# A nanobody on the helices and loops of a PqqD family protein

The most distinctive residue of this site was D79, an acid on a target helix. In the starting model it was met from two loops of the binder: Y31 in CDR1 touched it and hydrogen-bonded to it, while R101 in CDR3 formed a salt bridge with it. The target was a PqqD family protein from an Acidobacteriota bacterium, and the binder was a nanobody of 114 residues, numbered here sequentially along the chain.

Around D79 lay a mixed surface. P43, T44 and A45 sat on one helix, with N42 in the loop just before it. F69 and D70 formed a second loop, and E25 and G26 a third. Besides Y31 and R101, the starting binder placed A33 and F52 on P43, K53 on F69, Y58 on E25 and G26, and L100 on the helices.

Structures and outcomes alike were computed, not measured: each change was judged from a modelled complex and how favorable its interface appeared.

Target sequence: MSAPQPVVESVRPAQNPLAAWREMEGVVVVISPEDSVLHELNPTAGFIWKHATGERSMEQIAQLLALEFDVDFRTALADTHELVKDLVQKNLLHIRSGSPAEVSRG

Starting binder sequence: QVQLVESGGGLVQAEGSLRLSCLVSGDLFNYGALGWYRQAPGKQREFVARIFKSGNTYYADSVRGRFTISKDNSKKTLYLQMGSLQPEDTAVYYCRLESLRSYWGQGTQVTVSS

A model of the two together, with the target as the first chain:
């Protein structure tokens, strides 16, 4: 028996604590800590950002998004996944839950 | 899937009023926010107003008190009531559905003459 299986569905995105941010006029503005580039998150992206506290899975965030915006869950989940991937690439979100250590290809 | 069709642009005298409409087709009318942006000749496109599903509204400082954004959920239509128009309000006005996939209308010209 090999190492424990990764918990893909428990991936929990969390805001980079070094990224300063504010909500202004219904949009979220985040400043990258590494290059001070300003990122404006539209209202949908800002909603996902605000709920990415490290305490919620992508599925849980998508459920909140679907309820708030009256959109079907599959669309909300796909959009959440896409935004999180983009913001992780920009070092604005980090992934919690140890998922990167033991990833198996399924 | 989502199409935005604007109408109501035209020529109007200063201090006049104009109402823009934007019909939003498809399933995503309340996904994200709906907004108006404008682009004056030689300038970058700028935010004008935004309305959320909740009904909360936000305005650029330059239009606050003169413009009113609203929507009709049953008609899937976004409105911009523009009052006290000035020549500096001359621009192409764009309707936008502000979700993770932004959707834009093609724009409608508003021209305010002295």
């Amino acid at each position: 028996m090999s190492a424990p299986q990764p918990v893909v569905e428990s991936v929990r995105p969390a805001q980079n604590p070094l990224a300063a941010w504010r909500e202004m006029e219904g949009v979220v503005v985040v400043i990258s800590p590494e290059d001070s580039v300003l990122h404006e998150l539209n209202p949908t992206a800002g909603f996902i950002w605000k709920h990415a506290t490290g305490e919620r899975s992508m599925e849980q965030i998508a459920q909140l998004l679907a309820l708030e915006f009256d959109v079907d869950f599959r669309t909300a989940l796909a959009d959440t996944h896409e935004l999180v991937k983009d913001l992780v690439q920009k070092n604005l979100l980090h992934i919690r839950s140890g998922s990167p250590a033991e990833v198996s290809r399924g | 899937q989502v199409q935005l069709v604007e109408s109501g642009g035209g020529l109007v005298q200063a201090e006049g009023s104009l109402r823009l409409s934007c019909l939003v087709s498809g399933d995503l009318f309340n996904y994200g926010a709906l907004g108006w942006y404008r682009q004056a000749p030689g300038k970058q496109r700028e935010f004008v107003a935004r309305i959320f599903k909740s009904g909360n509204t936000y305005y650029a400082d330059s239009v606050r008190g003169r413009f009113t954004i609203s929507k009709d959920n049953s008609k899937k239509t976004l409105y911009l009531q523009m009052g006290s128009l000035q020549p500096e309000d001359t621009a192409v006005y764009y309707c936008r559905l502000e979700s993770l996939r932004s959707y834009w209308g093609q724009g409608t010209q508003v021209t305010v003459s002295s």

## CDR3 beside N42

Trial 1 made the change S99H. In the starting design, S99 sat in CDR3 and hydrogen-bonded to the target's N42 through its own backbone. The interaction between the target and the S99H variant was predicted to suffer, so the starting design remained the current lead. The model did not settle on a trustworthy position for H99. Bulk was a plausible reason, since a histidine ring needs far more room than serine's small side chain.

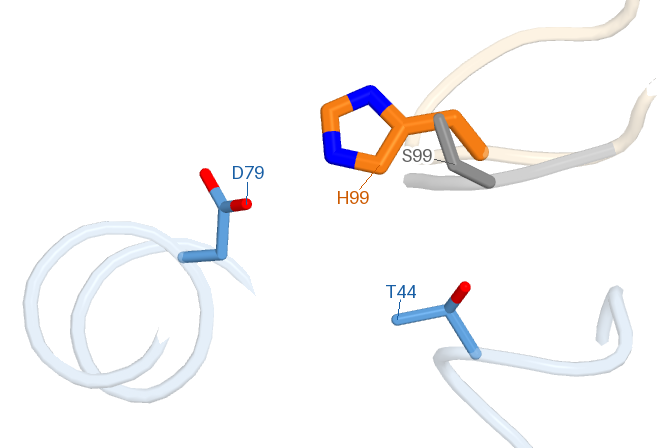
Close-up of S99H, with the old side chain in gray, the new one in orange and the target's T44 and D79 in blue. These views use one predicted model apiece and draw its polar contacts as dashes; only those that persist from model to model count as bonds in the text.

## CDR1 beside F69, D70 and D79

Trial 2 made the change Y31I. Y31, in CDR1, touched the target's T44, L65, F69, V71, T75 and D79, and hydrogen-bonded to D79. Honestly, the Y31I mutant looked like a step backward in the predictions, and the current lead stayed in place. I31 had no reliable modelled position. Isoleucine lacks the tyrosine hydroxyl and could not have replaced the hydrogen bond, but the model did not show whether that caused the decline.

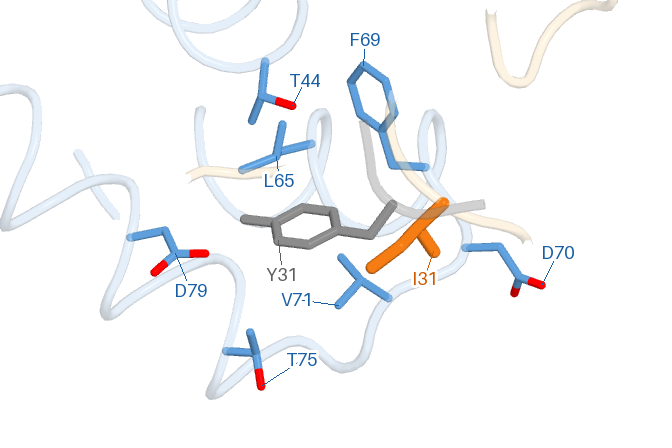
Close-up of Y31I, laid onto the earlier design's pose, with the target's T44, L65, F69, D70, V71, T75 and D79.

Trial 3 made the change N30Y. N30, the CDR1 neighbor of Y31, only brushed the target's F69. For N30Y vs. the current lead, predicted binding gave the advantage to the current lead, which was kept. The placement of Y30 was too uncertain to read contacts from. The larger aromatic side chain may simply have been hard to accommodate here.

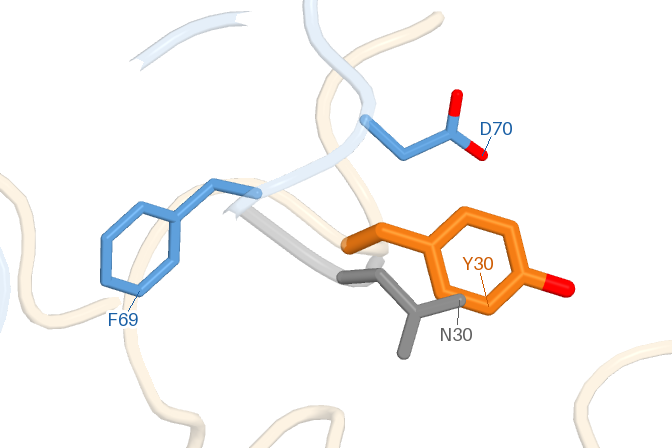
Close-up of N30Y, with the target's F69 and D70.

Trial 4 made the change L28M, near the start of CDR1, where L28 had only a light contact with the target's V71. Where L28M was made, this binder's predicted affinity was preserved, and the current lead was left unchanged. M28 held no lasting contact with the target. The likely reason was that one flexible, nonpolar side chain had replaced another at a place with little contact to lose.

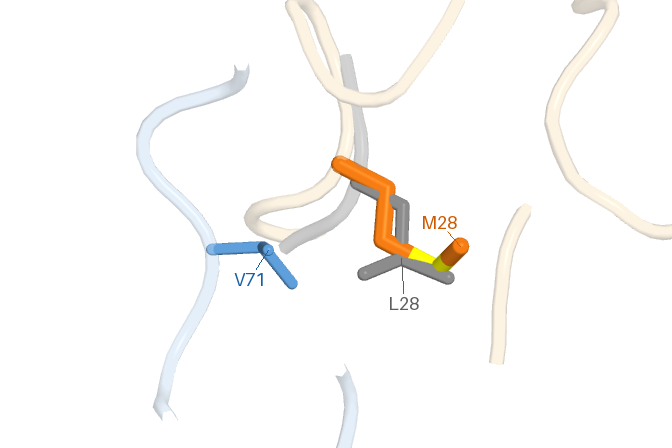
Close-up of L28M, with the target's V71.

Trial 5 returned to the same residue with L28R, again replacing a leucine that only grazed V71. Introducing L28R into the binder raised its predicted affinity for the target by a large margin, and the variant became the current lead. R28 itself made only slight contact with T75 and D79. Elsewhere, N30 now touched and hydrogen-bonded to D70, and F47, a framework residue, reached E25, while L100 lost its contact with T44. A positive charge near the acidic D79 plausibly helped, although no salt bridge between them was modelled.

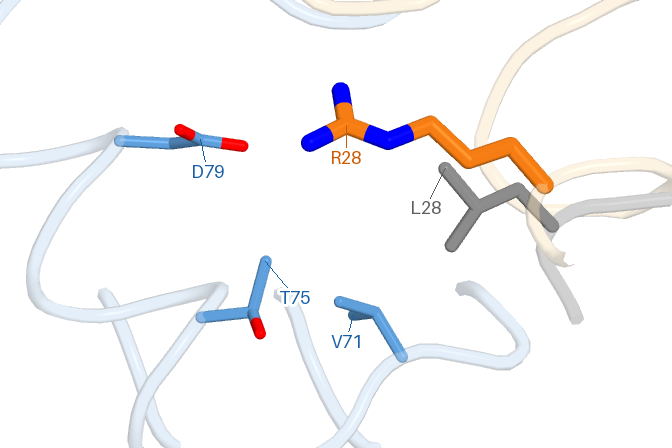
Close-up of L28R, with the target's V71, T75 and D79.

Trial 6 made the change G32I. G32, also in CDR1, lay close to the target's T44 and F69 but made only faint contact with them. The interaction between the target and the G32I variant was predicted to suffer badly, and the current lead was retained. No dependable position emerged for I32. Glycine has no side chain beyond a hydrogen, so crowding by the branched isoleucine was the likeliest explanation.

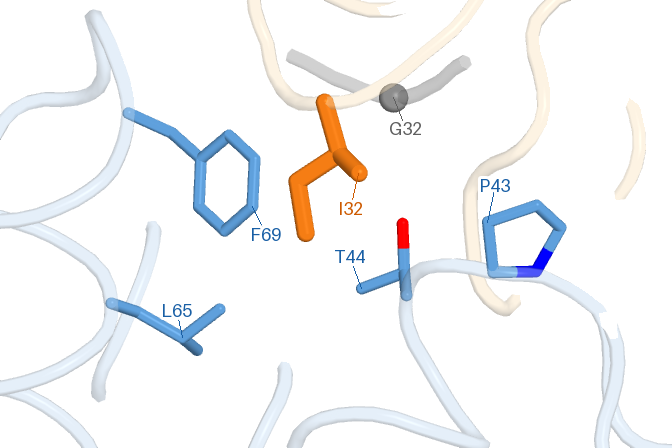
Close-up of G32I, with the target's P43, T44, L65 and F69.

## CDR2 beside E25, G26 and D70

Trial 7 made the change Y59S, at the far end of CDR2, where Y59 had no lasting contact with the target. Honestly, the Y59S mutant looked like an improvement, a plain one by prediction, and it became the current lead. S59 did no more than graze E25. So slight a contact did not explain the gain, and the model offered no clearer reason.

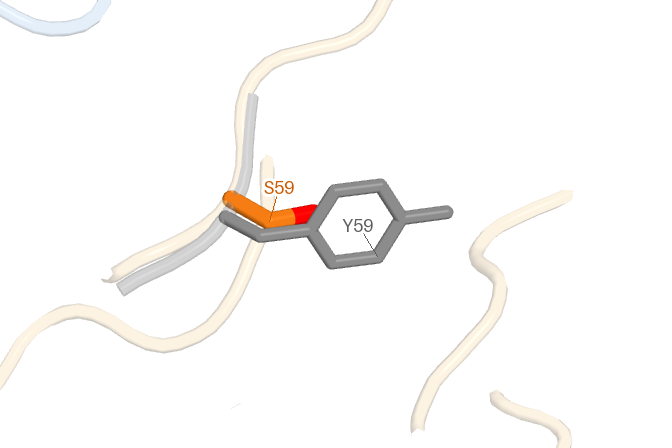
Close-up of Y59S, where no target residue is close enough to be drawn.

Trial 8 made the change K53F. In the current lead, K53 of CDR2 lay against the target's F69 and D70 and formed a salt bridge with D70. For K53F vs. the current lead, predicted binding gave a large advantage to the current lead, which stood. The model gave F53 no trustworthy position. Phenylalanine carries no charge and could not have replaced the salt bridge, which probably counted against it.

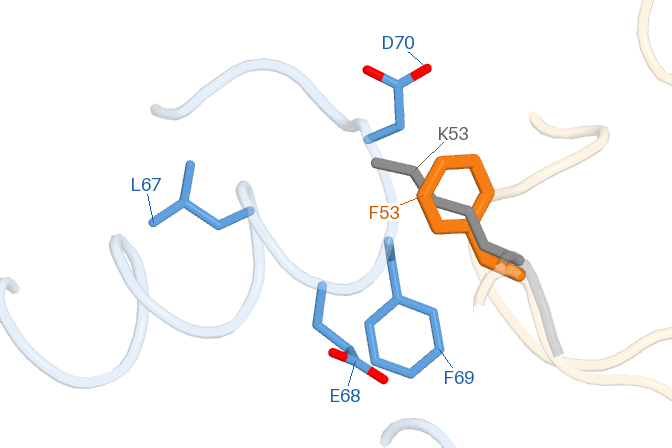
Close-up of K53F, with the target's L67, E68, F69 and D70.

Trial 9 tried K53T at the same position, replacing the same contacts with F69 and D70 and the same salt bridge. Where K53T was made, this binder's predicted affinity slipped a long way, and the current lead was not replaced. T53 still touched F69 but no longer D70, and nearby N30 lost both its backbone-to-backbone hydrogen bond and its other contact with D70. Threonine is polar but uncharged, so the missing positive charge again seemed the likely reason.

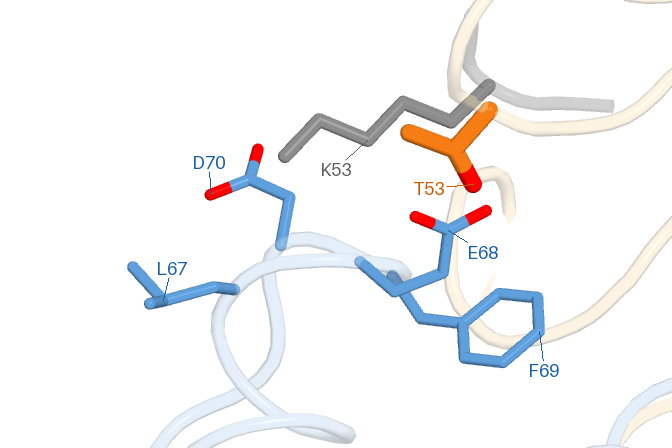
Close-up of K53T, with the target's L67, E68, F69 and D70.

Trial 10 made the change Y58L. Y58, in CDR2, covered the target's E25 and G26. Introducing Y58L into the binder lowered its predicted affinity for the target, and the current lead carried on. L58 kept its contact with E25 but lost the one with G26, and F52 also came away from G26. Leucine is smaller than tyrosine and has no aromatic ring, so it probably covered this loop less fully.

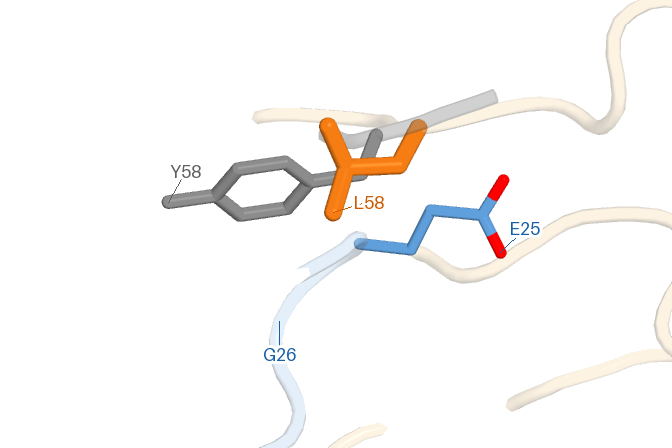
Close-up of Y58L, with the target's E25 and G26.

## CDR1 at residue 31

Trial 11 made the change Y31G. In the current lead, Y31 touched the target's T44, L65, F69, V71 and D79 and still hydrogen-bonded to D79. The interaction between the target and the Y31G variant was predicted to benefit greatly, and the variant became the current lead. G31 merely skimmed F69 and D70, while F52 of CDR2 gained a contact with F69. Removing the large ring may have made room for that contact, but one gained contact hardly accounted for so large a change.

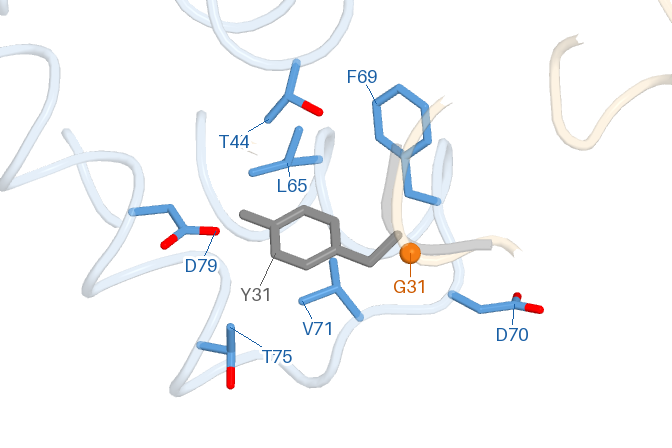
Close-up of Y31G, with the target's T44, L65, F69, D70, V71, T75 and D79.

## CDR3 at S99 and CDR2 at R50

Trial 12 made the change S99G. S99 was still bonded through its backbone to the target's N42. Honestly, the S99G mutant looked like a large step backward in the predictions, and the current lead held its place. G99 kept the backbone hydrogen bond, but L100 lost its contact with E82 and S102 lost its hydrogen bond to N42. Glycine is the most flexible residue, and a looser loop may have held these neighbors less well.

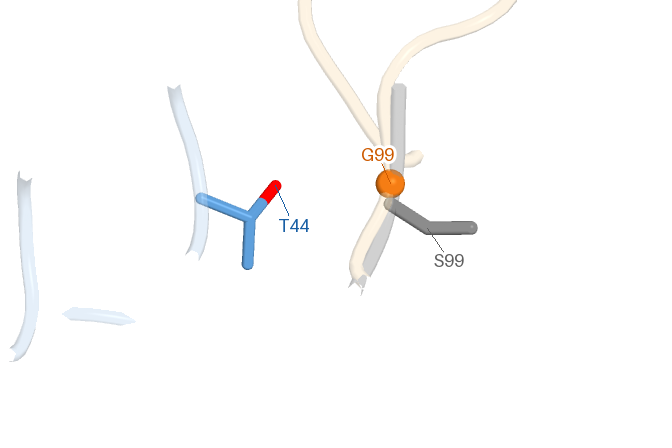
Close-up of S99G, with the target's T44.

Trial 13 made the change R50F. The side chain of R50, in CDR2, hydrogen-bonded to the backbone of the target's E25, and the residue also rested on P43. For R50F vs. the current lead, predicted binding gave a large advantage to the current lead, which was kept. F50 could not be placed with confidence. A phenylalanine side chain cannot form a hydrogen bond like arginine's, a probable part of the loss.

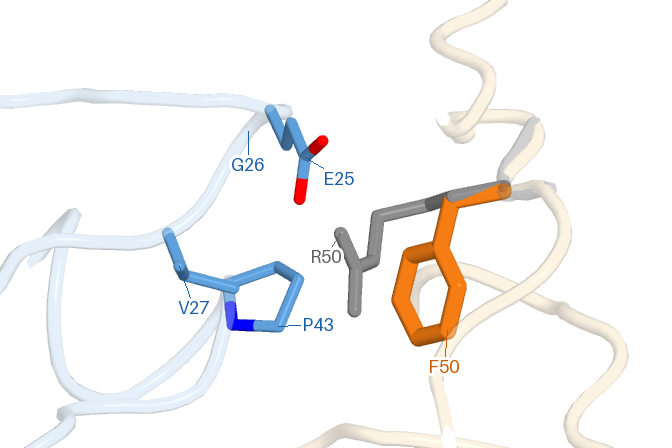
Close-up of R50F, laid onto the earlier design's pose, with the target's E25, G26, V27 and P43.

Trial 14 made the change R50L, at the expense of the same hydrogen bond to E25 and the same contact with P43. Where R50L was made, this binder's predicted affinity slipped by a large amount, and the current lead did not change. L50, too, lacked a reliable position. Leucine is nonpolar like phenylalanine but not aromatic, so the shared loss of arginine's polar group was the simplest reading.

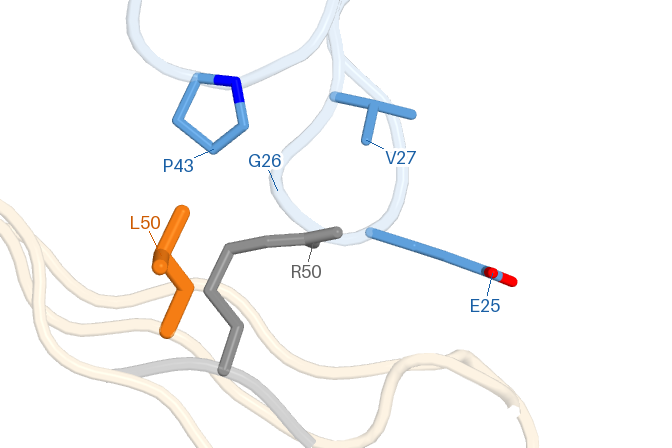
Close-up of R50L, with the target's E25, G26, V27 and P43.

Trial 15 made the change S99Y, once more at the serine whose backbone bonded to N42. Introducing S99Y into the binder greatly lowered its predicted affinity for the target, and the current lead survived. Y99 kept the backbone bond, touched T44, L65, F69, V71 and D79, and hydrogen-bonded to D79. Meanwhile N30 lost its backbone hydrogen bond with D70, K53 its contact with F69, and L100 its contact with E82. The bulky side chain probably gained its own contacts at its neighbors' expense.

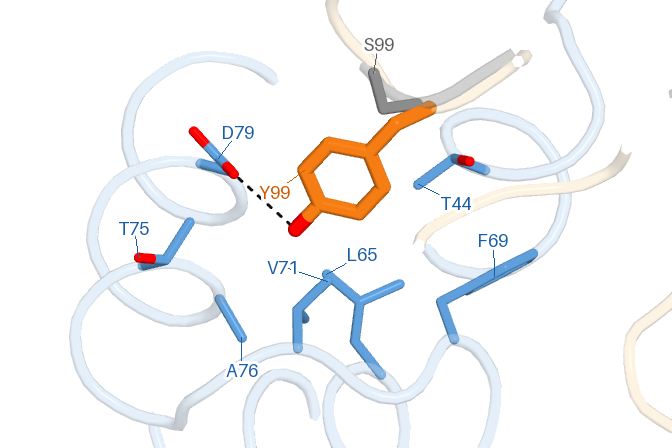
Close-up of S99Y, with the target's T44, L65, F69, V71, T75, A76 and D79.

## CDR1 at residues 32 and 31

Trial 16 made the change G32L, at the glycine that lay lightly against T44 and F69. The interaction between the target and the G32L variant was predicted to suffer severely, and the current lead was unaltered. L32 had no dependable position. As with isoleucine, the added bulk was the likely problem.

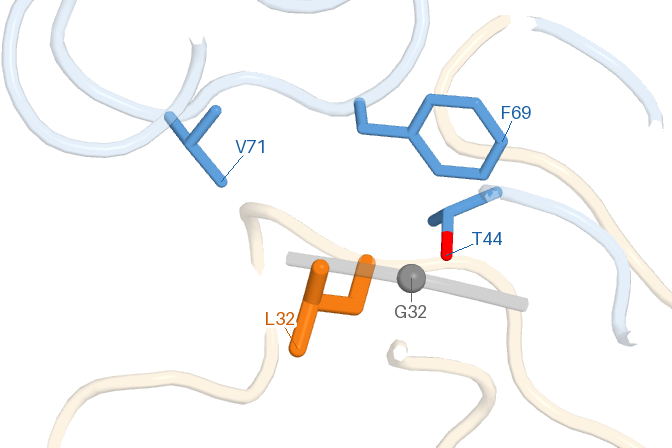
Close-up of G32L, with the target's T44, F69 and V71.

Trial 17 made the change G31F, where G31 had only slight contact with F69 and D70. Honestly, the G31F mutant looked like a wash in predicted binding, and the current lead was kept. F31 touched D70, V71 and T75. These added contacts brought no predicted gain, and the model did not show what offset them.

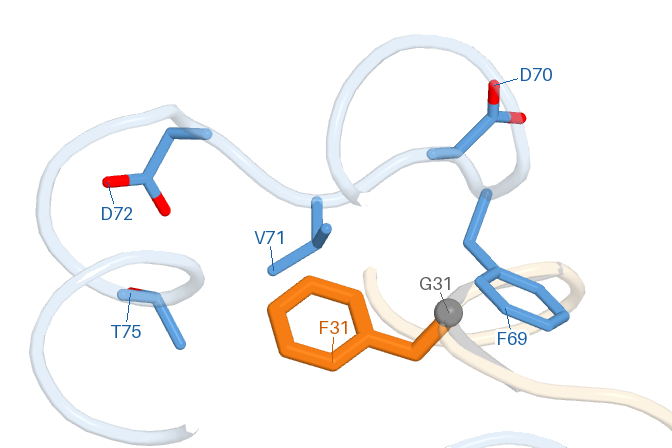
Close-up of G31F, with the target's F69, D70, V71, D72 and T75.

## The assembled interface

The best design overall was the lead established in trial 11, which carried L28R, Y59S and Y31G. Its binding was predicted to be far better than that of the starting design, and its modelled interface was a confident one.

Final binder sequence: QVQLVESGGGLVQAEGSLRLSCLVSGDRFNGGALGWYRQAPGKQREFVARIFKSGNTYSADSVRGRFTISKDNSKKTLYLQMGSLQPEDTAVYYCRLESLRSYWGQGTQVTVSS

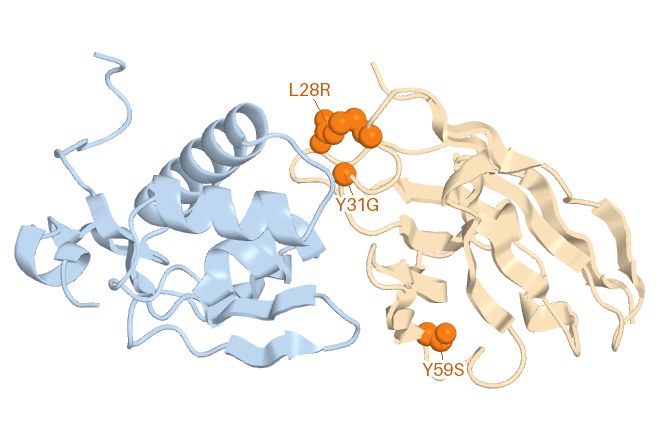
The whole final complex, with the target in pale blue, the binder in pale orange and the side chains that differ from the start as orange spheres.

## What this target wants from a binder

The predictions favored a binder that met the D70 loop with positive charge. K53 needed to stay a lysine among the residues tried: both uncharged replacements fared far worse, even when threonine kept its contact with F69. At position 28, arginine was strongly favored over leucine, while methionine merely matched leucine.

At the E25 loop, the predictions favored a polar side chain at position 50 that could hydrogen-bond to the target's backbone, as arginine did; phenylalanine and leucine both failed there. Y58 was best left as a broad aromatic covering E25 and G26. Serine was favored over tyrosine at position 59, for reasons the contacts left open.

The tip of CDR1 called for restraint. G32 was best kept as glycine, since both larger nonpolar residues were heavily disfavored, and N30 was better left alone than enlarged to tyrosine. Position 31 resisted a simple rule: glycine was far better than tyrosine, yet phenylalanine then equaled glycine, and isoleucine had been tested only before L28R and Y59S were in place. Size alone did not settle the matter.

In CDR3, S99 was favored over smaller and larger residues alike. Glycine and tyrosine both kept the backbone bond to N42 and still fared far worse, so that bond was not sufficient by itself. Its neighbors mattered too: in the final model L100 lay against A45, D79, E82 and L83, and S102 hydrogen-bonded to N42. The broadest caution was against counting a new side chain's contacts in isolation, because S99Y gained many and was still predicted to bind much less well.